# Shaping a nanobody against a HIRAN domain-containing protein

The target, a HIRAN domain-containing protein from Lentimicrobium saccharophilum, or possibly one domain of it: MNRLEFLKQILAGFGGFWLAGKRAEAKPAEKPEPVSLGIMPVAGYRYYDGKKIENRIKPGDKARLKREPENKYDRDAIAVYIMGHKIGYIPRRHNPVIALMMDQQANVNATIAYVNKEEEEEGRVWVEVSV

The starting nanobody: QVQLVESGGGLVQAGDSLRLSCAASGRTSSILIMGWFRQAPGKERERVASIMWNGGITDYADSVKGRFTISRDNAKRTLYLQMNTLKPEDTAVYYCAALTSLRRGYWGQGTQVTVSS

Modelled complex:
Amino acid sequence: MNRLEFLKQILAGFGGFWLAGKRAEAKPAEKPEPVSLGIMPVAGYRYYDGKKIENRIKPGDKARLKREPENKYDRDAIAVYIMGHKIGYIPRRHNPVIALMMDQQANVNATIAYVNKEEEEEGRVWVEVSV
Amino acid sequence: QVQLVESGGGLVQAGDSLRLSCAASGRTSSILIMGWFRQAPGKERERVASIMWNGGITDYADSVKGRFTISRDNAKRTLYLQMNTLKPEDTAVYYCAALTSLRRGYWGQGTQVTVSS
Repeated sequence: MNRLEFLKQILAGFGGFWLAGKRAEAKPAEKPEPVSLGIMPVAGYRYYDGKKIENRIKPGDKARLKREPENKYDRDAIAVYIMGHKIGYIPRRHNPVIALMMDQQANVNATIAYVNKEEEEEGRVWVEVSV
Repeated sequence: QVQLVESGGGLVQAGDSLRLSCAASGRTSSILIMGWFRQAPGKERERVASIMWNGGITDYADSVKGRFTISRDNAKRTLYLQMNTLKPEDTAVYYCAALTSLRRGYWGQGTQVTVSS
């Protein structure tokens, strides 16, 4: 089994993933609890607009994830937005499977886990990513 | 690296039950998903069931729904497949597989399940 076929099959059925000629039906009888893919820091936070709105960022706030497949530095790049402001990226060490899930149209969600105001660099704002 | 070791295979009669285990060791903290695959003679390897390691969401191939149950014990780092109402068509080598956050895949060496009519 080649790598791509393995990825397609093992990810099948999660969050509406397409698998082996079948797609999960769009109308589930009940909505399951989200499954966490991890709690991770927002990479590059100091270089974007997060500090301008940091006093309004609270645990539980929804963040929007945006794929950047054309990013020259990382084809798996996923930008993080909150309240319409770009605040950074999902770290490269976490993003390869998350990017694949998003590209397969899985319902990937992000929420603010916590803000560490003592931290001046990476680790200032943390998100929980789930499906 | 992650090492996966399957056990619990054997020869059974149609209608019997069998429970497979897969022990995971090594750098298991990066595992996102585990699953069972099977390969019958002359056929391609196919997914049987998979489980999100956090939260326990599962998915099954249509051919095994209602008969097979995938589960995990995170404390023992062990994956299980409970196979009920076995059929001759379930005869295959069963493989444990894991996927990490970096898209790295790992396989066990497989365990033979033979279901006689």

The target's site is largely hydrophobic. It joins an N-terminal helix (F6, L7, I10), the following loop (G13, F14), a strand (V35, L37) and a later helical stretch (P96, V97, L100, M101), with acidic D76 and D103 alongside.

Residues are numbered sequentially along each chain, not by an antibody scheme. All structures and outcomes here are computed predictions, untested by experiment.

## Round 1: S101V

Would the binder bind better or worse after S101V, in CDR3?

Worse, by prediction. S101 shares a backbone hydrogen bond with target V97, and the variant has no reliable placement. Valine could keep that bond, so the contact doesn't explain the loss, though branching may strain the loop.

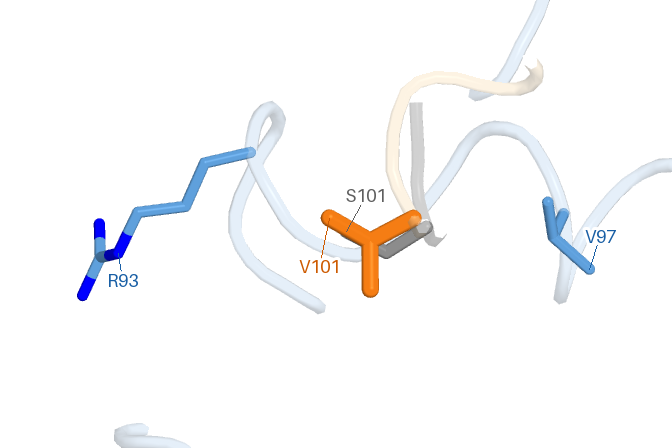
S101V overlaid on the earlier pose, with the old side chain gray, the new one orange, and target R93 and V97 blue. Each close-up shows one of several predicted models, with close polar atoms joined by dashes; the description keeps to bonds found in a majority of the models.

## Round 2: L99F

Would you expect L99F, in CDR3, to help the binder engage the target?

No, it is expected to hinder engagement. L99 nestles among target F6, L7, I10 and L11. With phenylalanine no convincing complex emerges, perhaps because the rigid ring is too bulky there.

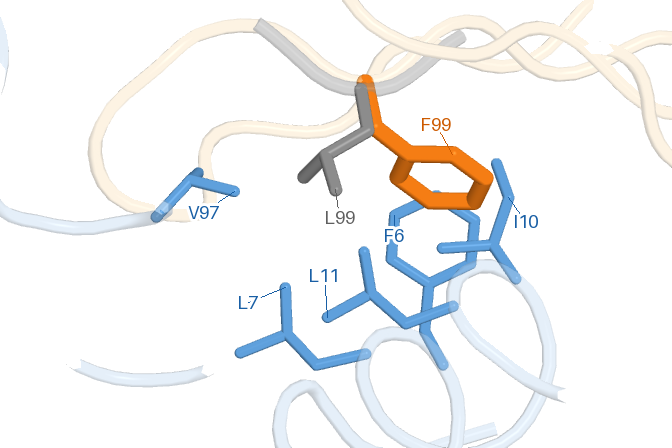
L99F overlaid beside target F6, L7, I10 and L11.

## Round 3: R103P

Could you tell me whether R103P, in CDR3, binds more tightly or more loosely than the running best?

More loosely, as modelled, with its position uncertain. R103 forms a salt bridge with target D76 and a hydrogen bond to the backbone of target P96. Proline's side chain can offer neither.

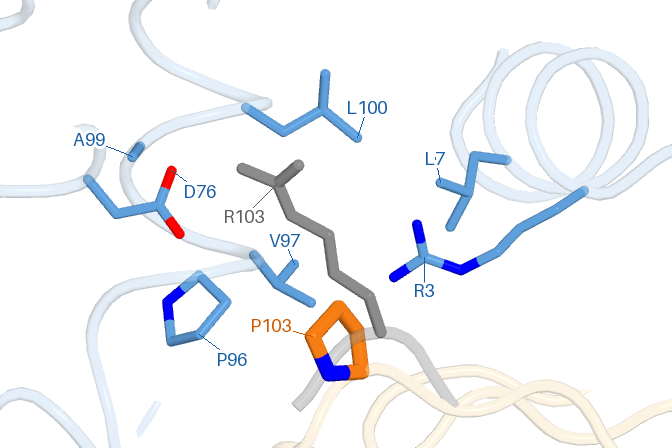
R103P overlaid beside target D76, P96 and L100.

## Round 4: L99A

Would binding be better or worse after L99A?

Worse, the prediction suggests, and no clear pose results. Alanine probably leaves a gap where leucine meets target F6, L7, I10 and L11. Alongside L99F, this points to a space suited to a medium-sized side chain.

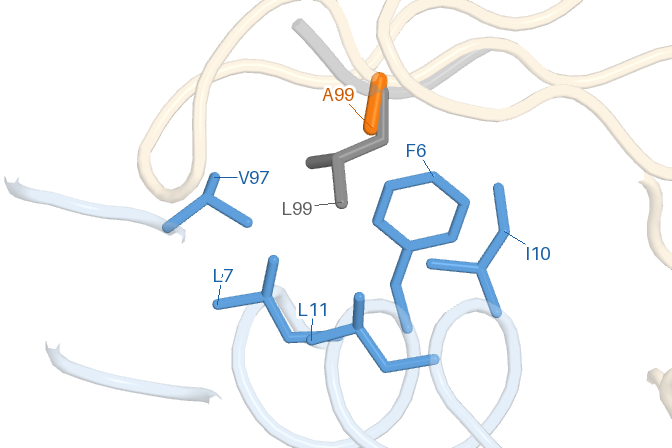
L99A overlaid beside target F6, L7 and I10.

## Round 5: M52A

Should M52A, in CDR2, help engagement?

No, it is predicted to hinder it. M52 rests against target F14 and V35. The variant cannot be placed reliably, but alanine is likely too short to cover that nonpolar surface.

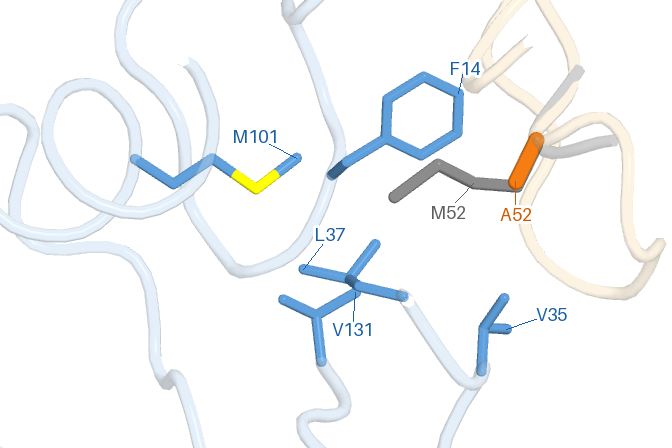
M52A overlaid beside target F14, V35 and M101.

## Round 6: G55V

Does G55V, in CDR2, bind more tightly or more loosely than the running best?

More tightly, by prediction. G55 has no lasting contact, whereas valine grazes target L37. Binder M52 also gains target M101, and binder R103 gains target D103, so the benefit may be spread across the interface. This variant becomes the running best.

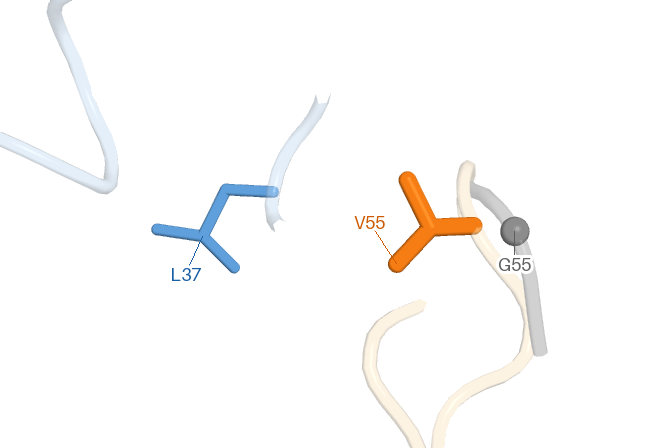
G55V near target L37, with the old binder laid onto the new pose.

## Round 7: D59P, A97Y, L102Q

Would the binder bind better or worse with D59P in CDR2, plus A97Y and L102Q in CDR3?

Far worse, as computed, with no dependable pose. Beforehand, D59 meets target G13 and F14, A97 meets target F6, and L102 brushes target R75. Tyrosine might crowd the helix, or proline distort the binder's backbone, but no single cause is isolated.

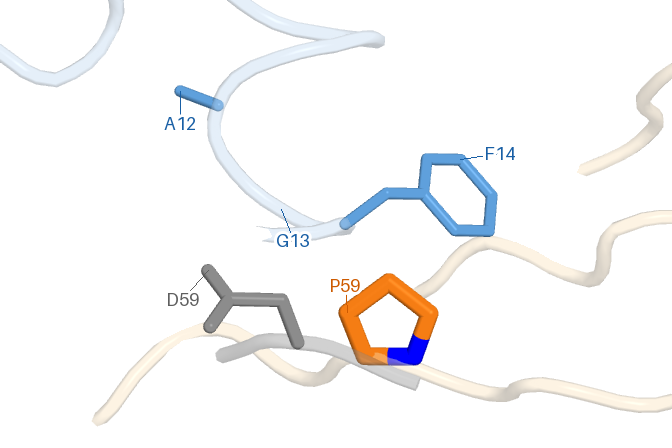
D59P beside target A12, G13 and F14.

## Round 8: M52L, D59V, L99I

Would you expect M52L, D59V and L99I together to help?

Yes, they are predicted to help. L52 keeps target F14 and M101 but drops L37. V59 covers target G13 and F14, as aspartate does. I99 keeps target F6, L7 and I10 but drops L100.

Elsewhere, binder I33 gains target V97, binder S50 gains target I10, and framework R47 adds a hydrogen bond to the backbone of target A12. Removing a charge beside an aromatic ring plausibly helps, though the credit belongs to the set. All three changes carry forward.

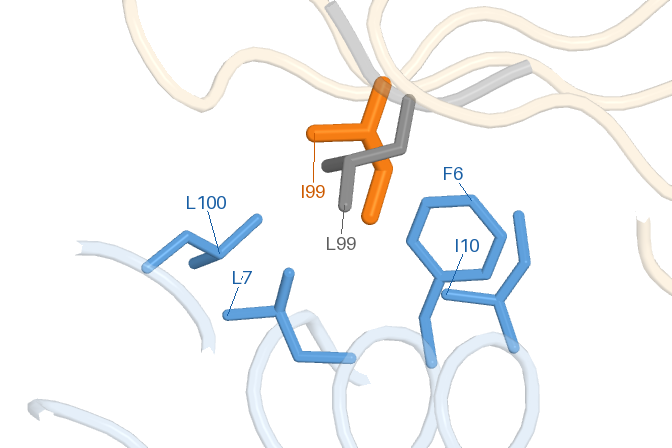
L99I beside target F6, L7, I10 and L100.

## Round 9: L52E

Could you say whether L52E binds more tightly or more loosely than the running best?

Much more loosely, by prediction, and its placement is unresolved. L52 lies against target F14 and M101, where burying a carboxylate would probably be costly.

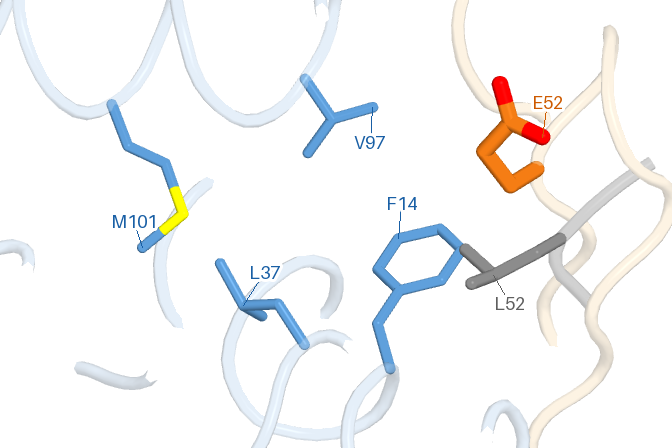
L52E beside target F14, L37 and M101.

## Round 10: R103N

Would binding be better or worse after R103N?

Far worse, as modelled, with no trustworthy complex. Despite the nearby positive charge of target R67, binder R103 now pairs with target D76 and D103 and leans on L100. Short, neutral asparagine cannot replace those salt bridges.

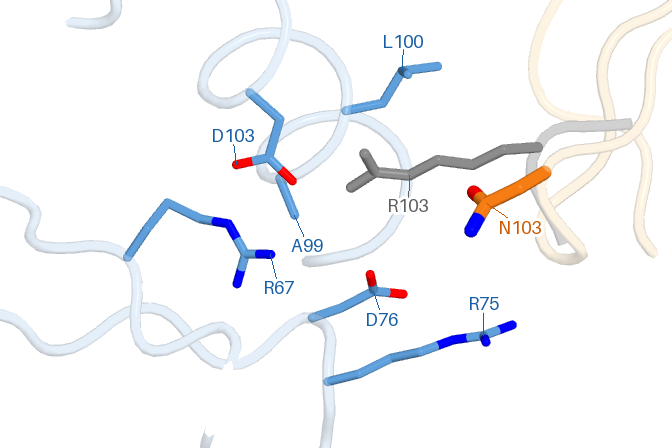
R103N overlaid beside target R67, D76, L100 and D103.

## Round 11: V59D, I99A, R103F

Should V59D, I99A and R103F help the binder engage?

No, they are expected to hinder it severely, and the pose is unclear. They return a charge beside target F14, shorten the side chain facing target F6, L7 and I10, and remove the partner of target D76 and D103. Any of these could contribute.

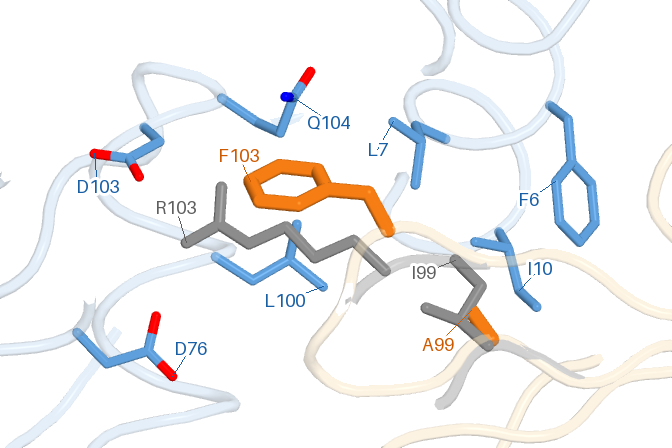
R103F and I99A overlaid beside target F6, I10, D76 and D103.

## Round 12: R103F

Does R103F alone bind more tightly or more loosely than the running best?

Far more loosely, the prediction says. The salt bridges to target D76 and D103 vanish and the binder shifts, putting F103 against target L37, V97 and I98. Binder L52 and I57 pick up target F17, while binder L32, I33 and R47 lose contacts. The new hydrophobic packing apparently cannot make up for the arginine.

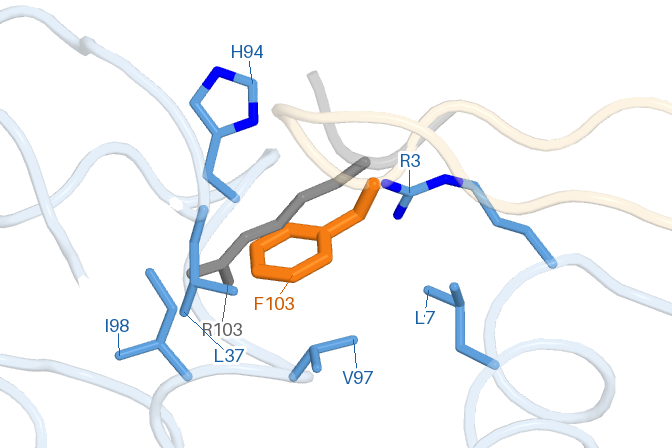
R103F near target L37, V97 and I98, with the old binder laid onto the new pose.

## Round 13: G35M, I57Y, V59I

Would the binder fare better or worse with G35M in CDR1, plus I57Y and V59I in CDR2?

Far worse, by prediction. G35 only skims target I10, I57 meets target F14 and V35, and V59 meets target G13 and F14. Every replacement is larger, so crowding is plausible, but there is no reliable structure to confirm it.

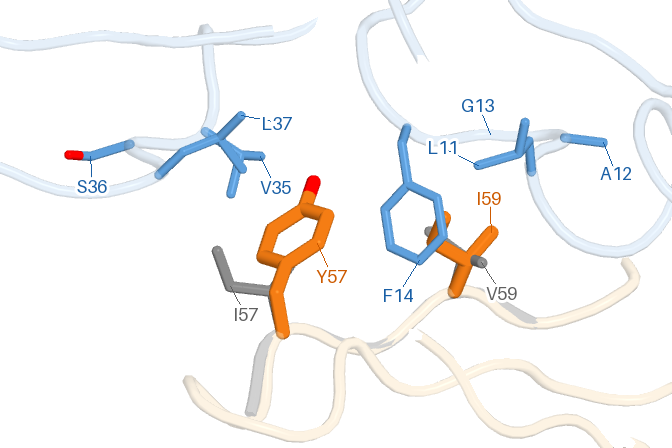
I57Y and V59I overlaid beside target G13, F14 and V35.

## Round 14: V55F

Would you expect V55F to help engagement?

Yes, it is predicted to help. Where valine just reaches target L37, phenylalanine settles against target L37, H94 and V97. Binder L32 also gains target V97. The ring seems to cover surface beyond valine's reach, and F55 joins the running best.

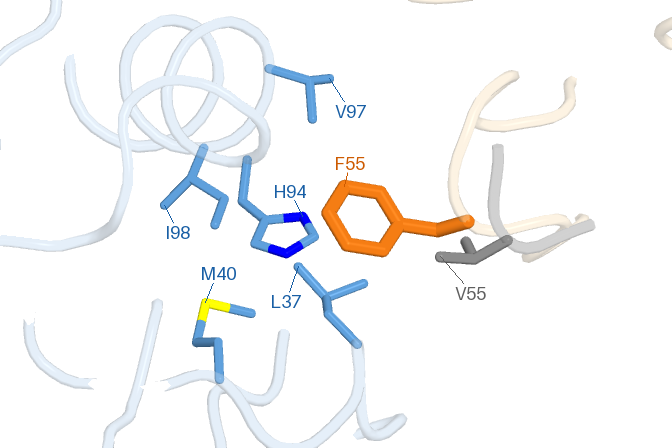
V55F beside target L37, H94 and V97.

## Round 15: G105E

Could you tell me whether G105E, in CDR3, binds more tightly or more loosely than the running best?

Neither; it is predicted to bind about as well. Glutamate turns a glancing contact with target F6 into a fuller one, while binder I99 trades target L7 and I10 for L100. These effects may cancel, and the change is not kept.

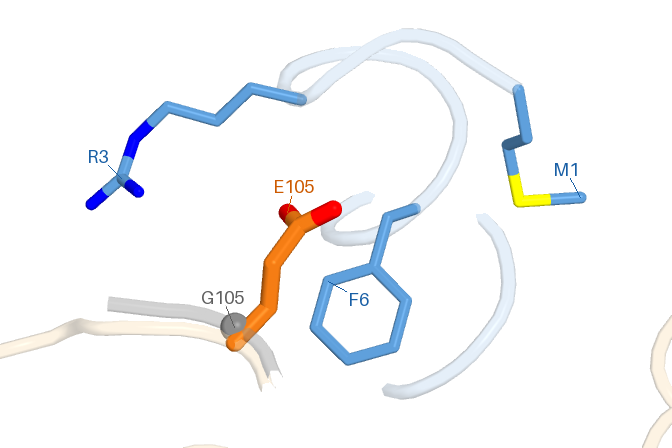
G105E beside target M1, R3 and F6.

## Round 16: S50A, V59P, G105Q

Would binding be better or worse after S50A and V59P in CDR2, plus G105Q?

Far worse, as computed. A50 still touches target I10 but loses serine's hydrogen bond to that residue's backbone and its contact with target F14. P59 adds target A12, and Q105 bonds to the backbone of target M1. Meanwhile, binder I33 loses target V97 and binder I99 loses target I10. The losses seem to outweigh the gains, though no one change can be blamed.

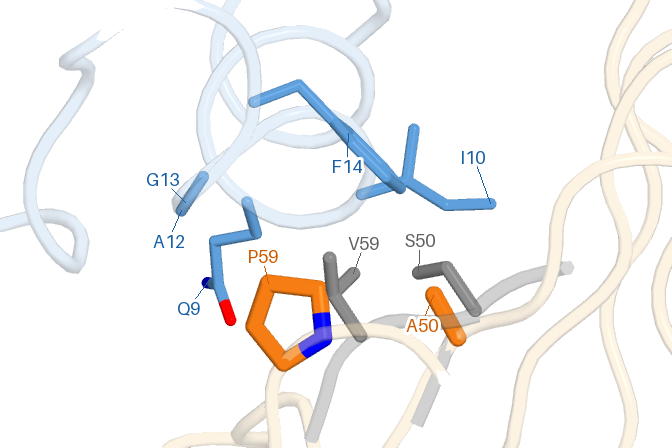
V59P and S50A beside target I10, A12, G13 and F14.

## Round 17: L52F, I57E, A97S

Should L52F, I57E and A97S help the binder engage?

No, they are predicted to hinder it greatly, leaving no credible pose. L52F adds bulk by target F14 and M101, I57E brings charge to target F14 and V35, and A97S adds polarity by target F6. Each could upset nonpolar packing, and none is kept.

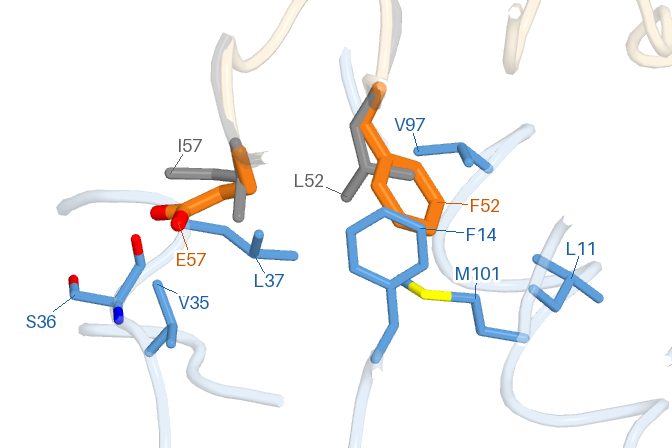
L52F and I57E overlaid beside target F14, V35 and M101.

## What does this target want from a binder?

The overall best comes from round 14. It carries M52L, G55F, D59V and L99I, and is predicted to bind far better than the start, with a confidently modelled interface.

Its sequence: QVQLVESGGGLVQAGDSLRLSCAASGRTSSILIMGWFRQAPGKERERVASILWNFGITVYADSVKGRFTISRDNAKRTLYLQMNTLKPEDTAVYYCAAITSLRRGYWGQGTQVTVSS

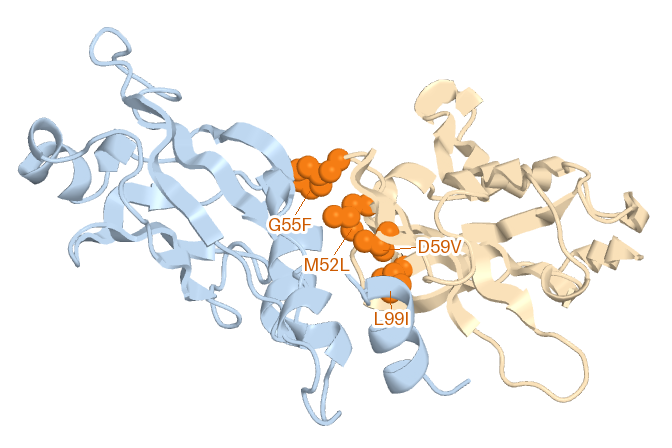
The final complex, with the target pale blue, the binder pale orange and side chains that differ from the start as orange spheres.

The predictions favor well-fitted hydrophobic side chains: binder L52, I57 and V59 around target F14, an aromatic ring at binder position 55 against target L37, H94 and V97, and isoleucine or leucine at binder position 99 against the N-terminal helix. Framework F37 and W107 also cover that helix, though neither is varied.

Among polar contacts, they favor arginine at binder position 103, facing target D76 and D103, since every replacement tried fares worse. Binder R47 and S50 hydrogen-bond to the target's backbone, but their individual worth is untested.

They disfavor losing that arginine, placing alanine or glutamate at binder position 52, and placing alanine or phenylalanine at 99. Proline at 59, and tyrosine or glutamate at 57, are also suspect, though these appear only in combination with other changes.